# Mutating a minibinder against a DUF4279 domain-containing protein

The target was a bacterial DUF4279 domain-containing protein.

Target sequence: MDTNEGRVYFALDGDDFDPDEVTKFLGIQPTSVMRKGSKVDGKLPKINSWSVSTENVVNEHIDVFEMATEIINILKPKKNLIIQAKERFNVSPRLEVVLWFSVNEEHSTPAIGFEPETVSFLGEIGAFIDIDTYKH

Starting binder sequence: SKVADVDFSPPEHPDHRYRVRVVLDDDGNHVSLTLTPSPGAVIDQAVLREFNRRWEAALEELRRQ

Predicted complex (target, then binder):
């Protein structure tokens, strides 16, 4: 398979917060909301989650730098509110990268990297980075 | 699954701690890489360079097991 797939999202995860209150507090419409124990899109989530995601991209080259920048640009105007949300809602901020790689042996796994502005923002809000890779 | 946890403090931030977690599933089809800074620690390009070095080494070791 010559094509790869990927998306990047930002999430606020917690055990007991109301994601609708996060939407009101931040003034940002989420891409996805998961509530512990409810059926959302046929799922039964184990925690509450509020997230903003890129579209899923299918391409020979996946530009993680660009996708991460897209997410951070949505979040930057609300940086101080995101920092406050951590304590107000008892949530942990996370940047997630999800990639599906071609099994072509001639393709190397790309280095994980982000633009300096993205790195600075994640550090300021205290986010951790998680990356899930899959082989097709 | 196979798991490796590696802690580091880069020279640029000797008082900050970072954890790299690498998880490799039994089939080898899924790799999870997590960079977790300790509270108050920054993420910058020096941290990301060390993260890349550390997870690549850890993954190679897990694959040899």
């Amino acid at each position: 398979m010559d094509t790869n797939e990927g998306r990047v999202y930002f999430a606020l995860d917690g055990d007991d917060f109301d994601p609708d209150e996060v939407t009101k507090f931040l003034g940002i419409q989420p891409t996805s909301v998961m509530r512990k124990g409810s059926k959302v899109d046929g799922k039964l989530p184990k925690i509450n989650s509020w997230s903003v995601s890129t579209e899923n991209v299918v391409n020979e080259h996946i530009d993680v730098f660009e996708m991460a920048t897209e997410i951070i640009n949505i979040l930057k105007p609300k940086k101080n509110l995101i920092i406050q949300a951590k304590e107000r809602f008892n949530v942990s901020p996370r940047l997630e990268v999800v990639l599906w790689f071609s099994v072509n042996e001639e393709h190397s796994t790309p280095a994980i990297g982000f633009e300096p502005e993205t790195v600075s923002f994640l550090g300021e809000i205290g986010a951790f980075i998680d990356i899930d890779t899959y082989k097709h | 699954s196979k798991v490796a946890d590696v802690d580091f403090s880069p020279p640029e931030h000797p008082d900050h701690r970072y954890r790299v977690r690498v998880v490799l599933d039994d089939d080898g089809n899924h790799v999870s890489l997590t960079l977790t800074p300790s509270p108050g620690a920054v993420i910058d390009q020096a941290v990301l360079r060390e993260f890349n070095r550390r997870w690549e080494a850890a993954l190679e070791e897990l694959r040899r097991q």

All structures and binding effects described here were predicted by computation, and none was measured in a laboratory.

## Mutant 1: p.Thr34Lys and p.Ser38Val

Thr34, on the binder's third strand, lay against target Phe128 and hydrogen-bonded to target Asp130. Ser38, in a binder loop, had no lasting contact. In predicted binding against the starting design, which was the first parent sequence, the advantage went to the parent.

The mutant could not be placed reliably on the target and was dropped. Lysine might seem a natural partner for aspartate, but threonine's short reach and preference for strands may have mattered more than charge.

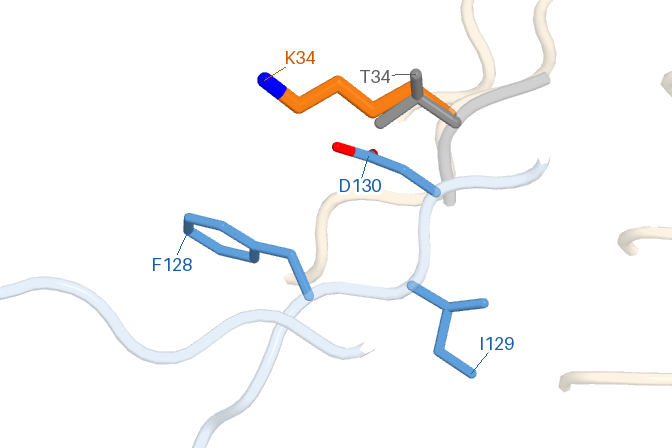
Close-up of p.Thr34Lys, with the old side chain gray, the new one orange, and target Phe128, Ile129 and Asp130 blue. Dashes in these pictures mark polar contacts in a single prediction; the text follows the consensus of the predictions, so the two can differ.

## Mutant 2: p.Asn29Arg and p.Ser38Val

The binder's loop residue Asn29 hydrogen-bonded to target Lys135, backbone to backbone, while Ser38 had no regular partner. Next to the parent sequence, this mutant was predicted to bind better, and it became the new parent.

Arg29 kept the backbone pairing, added hydrogen bonds to the backbone of target Lys135 and His136, and rested against Lys135. Val38 remained disengaged. Arginine's long reach and hydrogen-bond donors probably explained the gain, although neither mutation was tested alone.

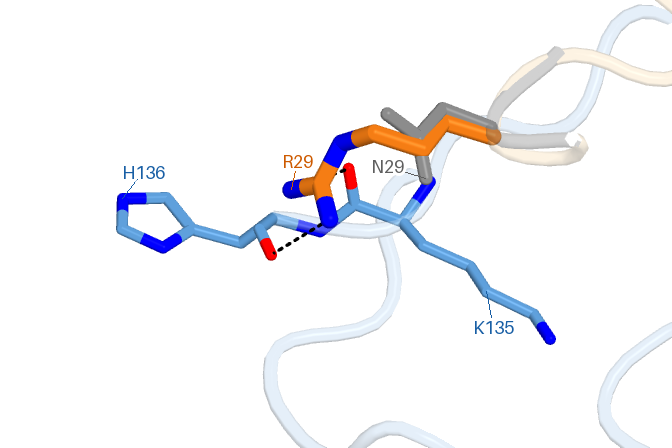
The p.Asn29Arg mutation beside target Lys135 and His136.

## Mutant 3: p.Thr34Asn and p.Leu35Tyr

Binder Thr34 contacted target Phe128 and Asp130, and its neighbour Leu35 met target Ile129 through both backbone pairing and side-chain packing. When these mutations were applied, predicted binding went down, so the parent sequence stayed.

No dependable bound structure emerged. Asparagine favors strands less than threonine does, and tyrosine may have been too bulky for leucine's place.

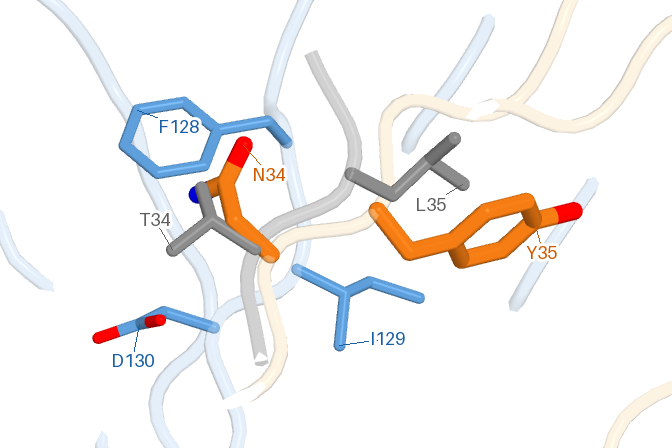
The p.Thr34Asn and p.Leu35Tyr mutations with target Phe128, Ile129 and Asp130.

## Mutant 4: p.Arg29Gln and p.His30Phe

Binder Arg29 engaged target Lys135 and His136. His30, on the binder's third strand, hydrogen-bonded to target Asp132 and leaned on Tyr134. Relative to the parent sequence, computed affinity was greatly lowered, and both mutations were discarded.

The mutant's position on the target was uncertain. Phenylalanine retained a ring but could not hydrogen-bond to aspartate, and glutamine offered less reach than arginine. Either loss could have contributed.

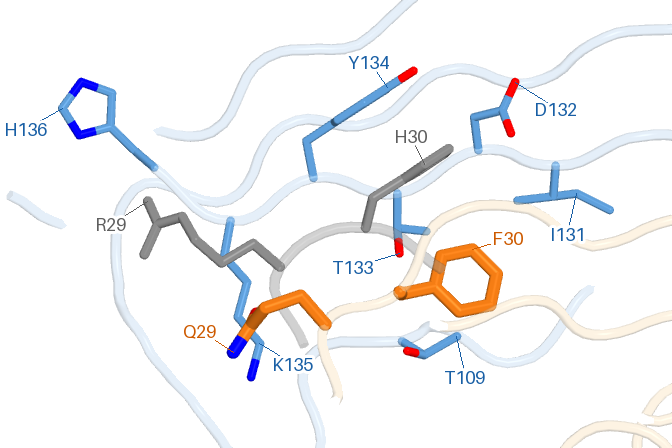
The p.Arg29Gln and p.His30Phe mutant overlaid on the parent's pose, near target Asp132, Tyr134, Lys135 and His136.

## Mutant 5: p.Arg29Lys and p.Pro37Leu

Binder Arg29 bonded to the target's C-terminal backbone, while Pro37, at the far end of the third strand, sat against target Phe128. The mutations yielded a binder expected to grip far less firmly than the parent sequence, which was retained.

No convincing complex was obtained. Lysine preserved the positive charge, so the cost may have come from losing arginine's particular bonding geometry, proline's compact ring, or both.

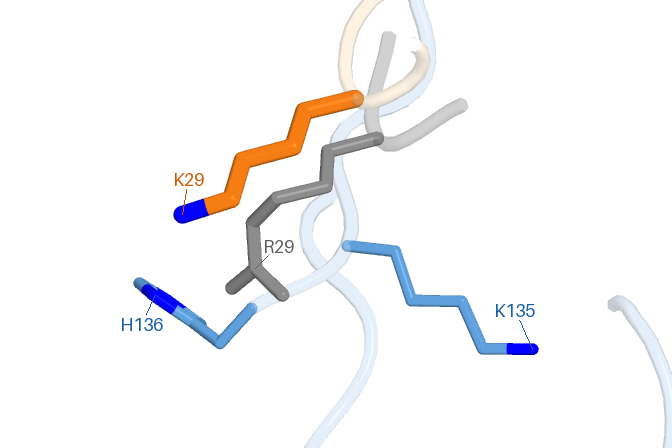
The p.Arg29Lys mutation with target Lys135 and His136.

## Mutant 6: p.Ser32Ala and p.Asp44Leu

Ser32, on the binder's third strand, hydrogen-bonded to target Asp132, and the binder's loop residue Asp44 only grazed target Val119. For this mutant, modelled affinity declined sharply, and it was set aside.

Its contacts could not be assigned. Alanine removed a hydroxyl well suited to aspartate, a plausible cause, though leucine might also have disturbed the loop leading into the binder's helix.

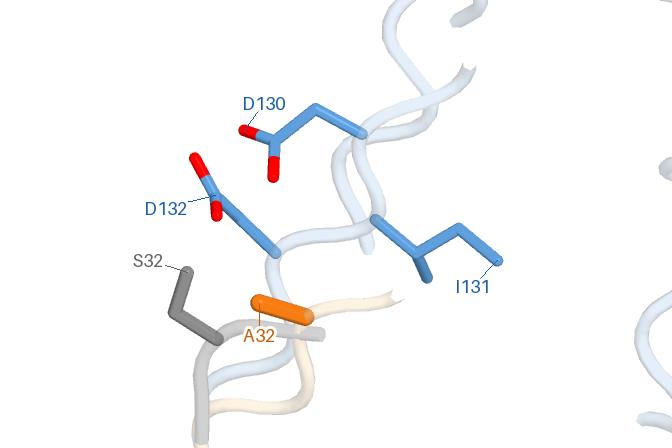
The p.Ser32Ala mutation opposite target Asp130, Ile131 and Asp132.

## Mutant 7: p.Ile43Met and p.Phe51Pro

The binder's loop residue Ile43 nestled against target Val119 and Ile129, and its helix residue Phe51 against target Ile112 and Ile131. In predicted binding, the parent sequence held a large advantage and was kept.

The mutant found no well-defined placement. Proline lacks the backbone hydrogen that a helix needs, so it probably distorted the helix as well as removing an aromatic contact. Methionine's effect could not be separated.

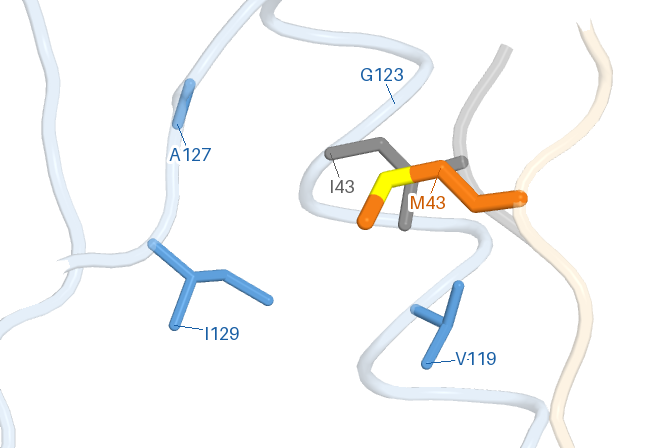
The p.Ile43Met mutation among target Val119, Gly123, Ala127 and Ile129.

## Mutant 8: p.Ser32Ile and p.Pro37Phe

On the binder's third strand, Ser32 bonded to target Asp132 and Pro37 touched target Phe128. Next to the parent sequence, this mutant was predicted to bind far worse, and it was not carried forward.

The bound arrangement was unresolved. Isoleucine suits strands but, like alanine, offered aspartate no side-chain hydrogen bond. That fitted a need for serine's hydroxyl, although replacing Pro37 could equally have hurt.

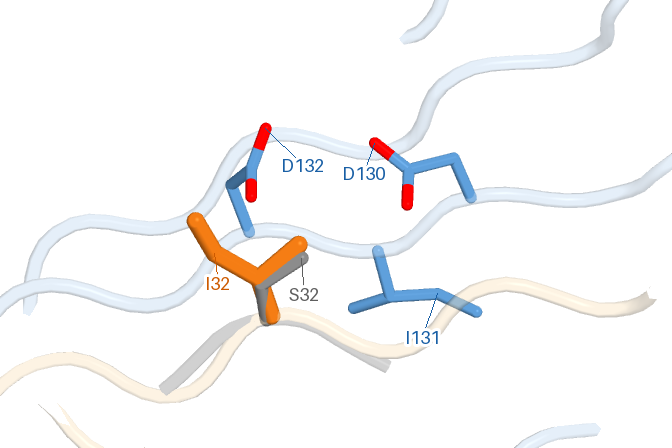
The p.Ser32Ile mutation superimposed on the parent's pose, with target Asp130, Ile131 and Asp132.

## Mutant 9: p.Arg29Glu and p.Leu35Val

Binder Arg29 reached target Lys135 and His136, and binder Leu35 pressed against target Ile129. With these mutations applied, computed binding fell steeply, leaving the parent sequence in place.

No trustworthy interface appeared, even with a negative charge offered to Lys135. Glutamate's side chain could not donate hydrogen bonds as arginine's did, and valine may have been too short to pack well on Ile129.

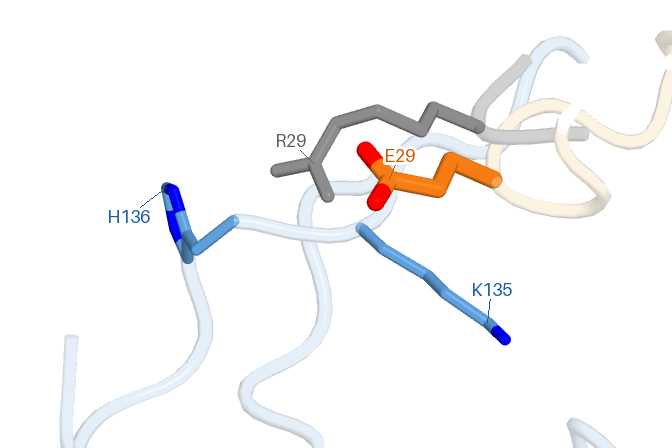
The p.Arg29Glu mutation near target Lys135 and His136.

## Mutant 10: p.Leu35Ala and p.Trp55Tyr

Binder Leu35 contacted target Ile129, while Trp55, on the binder's helix, lay against target Thr109 and Ile112. Relative to the parent sequence, predicted affinity was much lower, and the mutant was dropped.

It could not be positioned with confidence. Both mutations shrank hydrophobic side chains, which probably left the target's nonpolar surface less well covered.

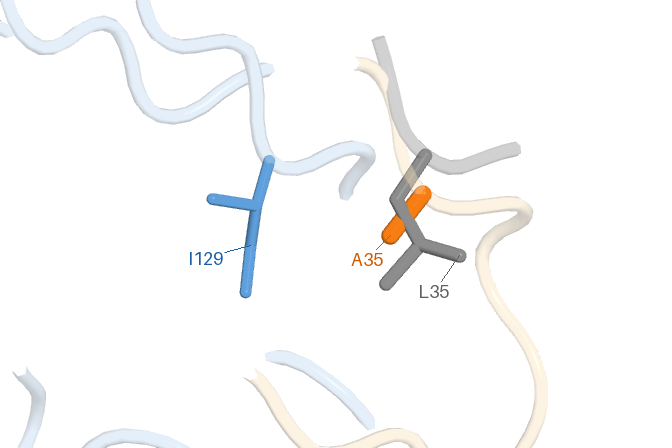
The p.Leu35Ala mutation beside target Ile129.

## Mutant 11: p.His30Tyr and p.Thr36Glu

On the binder's third strand, His30 contacted target Asp132 and Tyr134, and Thr36 merely brushed target Phe128. The mutations gave a binder modelled to hold on far less firmly than the parent sequence, so neither was kept.

Its binding geometry remained unclear. Like phenylalanine, tyrosine may have been unable to reproduce histidine's bond to Asp132. Glutamate also added negative charge near an already acidic target strand.

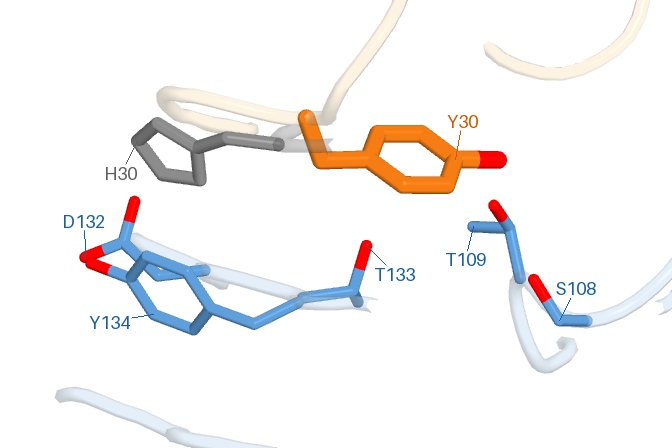
The p.His30Tyr mutation overlaid on the parent's pose, with target Ser108, Thr109, Asp132, Thr133 and Tyr134.

## Mutant 12: p.Val31Gln and p.Phe51Leu

The binder's strand residue Val31 paired its backbone with target Thr133, and its helix residue Phe51 covered target Ile112 and Ile131. For this mutant, predicted affinity declined, and the parent sequence stood.

Gln31 kept the backbone pairing and gained a hydrogen bond to Thr133. However, the binder shifted, Leu51 made no lasting contact, and binder Asn52 no longer rested on target Ile112. The new polar bond apparently did not repay the lost helix packing.

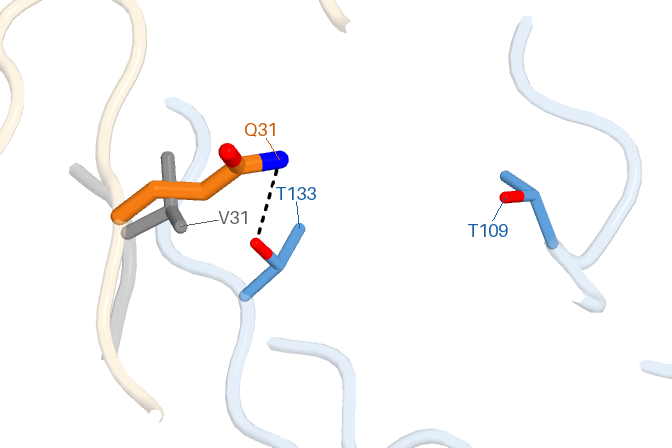
The p.Val31Gln mutation with target Thr109 and Thr133.

## Mutant 13: p.Arg29Pro and p.Val31Ile

Binder Arg29 and Val31 paired their backbones with target Lys135 and Thr133, respectively, and Arg29 also bonded to target His136. The comparison of computed binding strongly favored the parent sequence, which was retained.

No clear bound structure was found. Isoleucine was a conservative change, so proline was the likelier cause: it removed arginine's donors and constrained the loop's backbone.

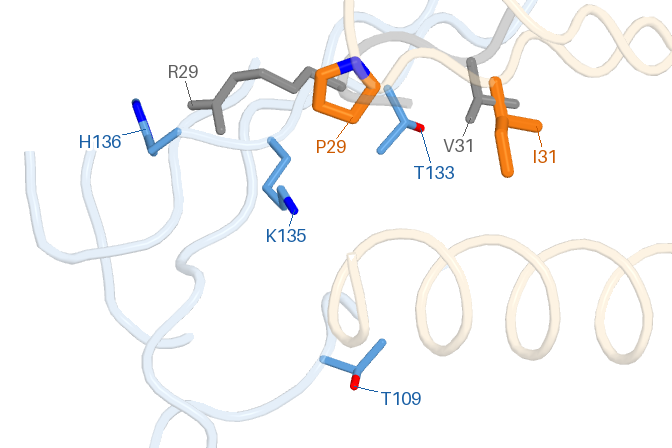
The p.Arg29Pro and p.Val31Ile mutations with target Thr109, Thr133, Lys135 and His136.

## Mutant 14: p.Leu48Met and p.Asn52Glu

On the binder's helix, Leu48 only skimmed target Phe114, Val119 and Ile129, while Asn52 lay against target Ile112 and hydrogen-bonded to its backbone. Next to the parent sequence, this mutant was predicted to bind far better, and it became the new parent.

Met48 settled against Phe114, Val119 and Ile129, whereas Glu52 had no steady partner. Binder Trp55 gained contact with target Ile131 and lost it with Thr109. Methionine's longer, flexible chain probably filled the hydrophobic patch better, although a contribution from Glu52, perhaps through helix stability, could not be excluded.

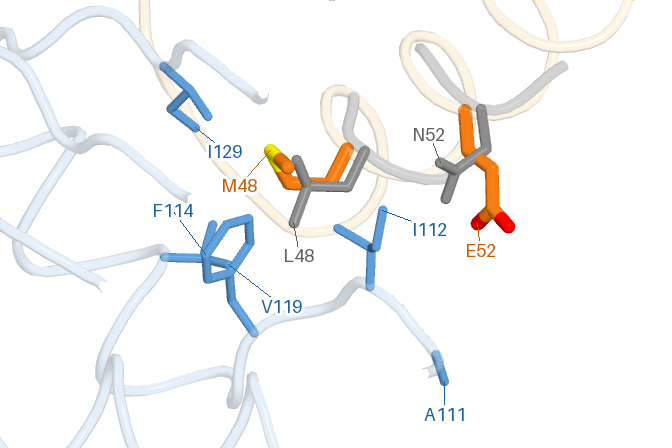
The p.Leu48Met and p.Asn52Glu mutations with target Ala111, Ile112, Phe114, Val119 and Ile129.

## Mutant 15: p.Pro37Val and p.Phe51Asn

In the new parent sequence, binder Pro37 lightly touched target Ala127, and binder Phe51 rested on target Ile131. When both were mutated, predicted binding dropped sharply, so the parent was kept.

The new contacts were indeterminate. Small, polar asparagine was probably a poor partner for isoleucine, and Pro37 may have mattered for backbone shape despite its slight contact.

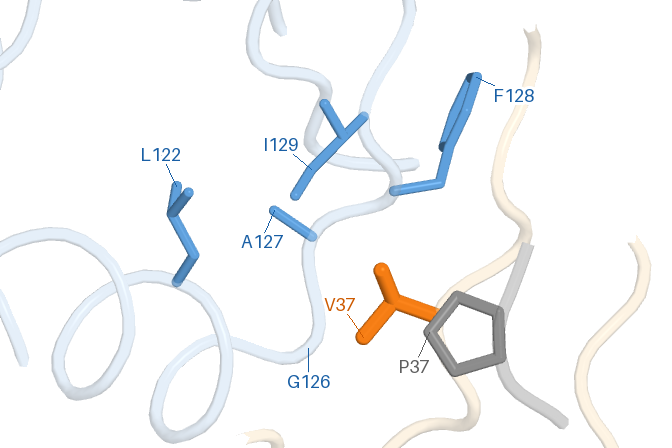
The p.Pro37Val mutation laid onto the parent's pose, near target Leu122, Gly126, Ala127, Phe128 and Ile129.

## Mutant 16: p.Leu33Asn and p.Phe51Trp

The binder's strand residue Leu33 and helix residue Phe51 both packed against target Ile131, and Leu33 also paired with its backbone. Relative to the parent sequence, expected affinity was greatly reduced, and the mutant was discarded.

No reliable complex emerged. Asparagine introduced a polar group into a hydrophobic cluster, and tryptophan may have crowded it.

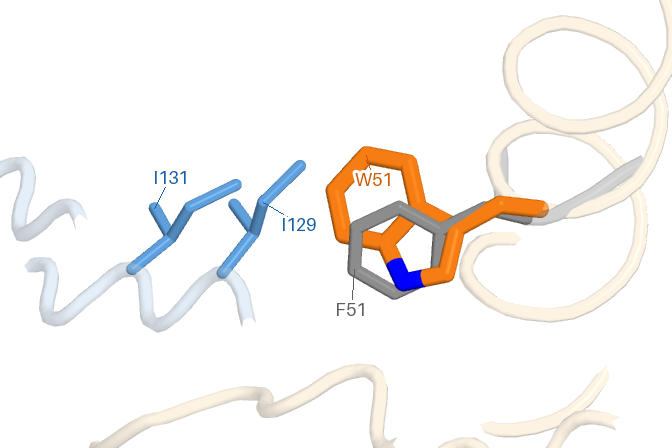
The p.Phe51Trp mutation superimposed on the parent's pose, with target Ile129 and Ile131.

## The resulting design

The best design was mutant 14, which carried p.Asn29Arg, p.Ser38Val, p.Leu48Met and p.Asn52Glu. It was predicted to bind far better than the starting binder, through a confidently modelled interface.

Final binder sequence: SKVADVDFSPPEHPDHRYRVRVVLDDDGRHVSLTLTPVPGAVIDQAVMREFERRWEAALEELRRQ

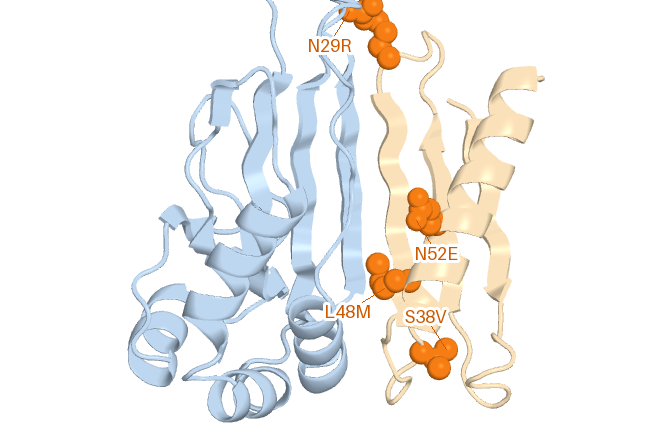
The whole final complex, with the target pale blue, the binder pale orange, and side chains that differ from the start as orange spheres.

## What the predictions favored against this target

The predictions favored a binder strand running antiparallel to the target's, with the backbones of binder residues 29, 31, 33 and 35 paired to target Lys135, Thr133, Ile131 and Ile129. On one face, the binder's polar His30, Ser32 and Thr34 hydrogen-bonded to the target's aspartates, and His30 also engaged Tyr134. On the other, binder Leu33 and Leu35 covered target Ile131 and Ile129. Arg29 extended the binder's hydrogen bonding to the target's C-terminus.

They also favored hydrophobic support beside that strand. Binder Ile43 met target Val119 and Gly123, the flexible Met48 reached target Phe114, Val119 and Ile129, and the aromatic Phe51 and Trp55 met target Ile131. Binder Gln45 added packing against target Pro116, while Val38 and Glu52 made no steady contact.

Because mutations came in pairs, preferences at single positions remained inferences. Within that limit, the predictions argued against replacing the binder's Arg29 or Pro37, altering its polar partners for the aspartates, resizing Leu35, Phe51 or Trp55, making position 33 or 51 polar, and putting proline into the helix.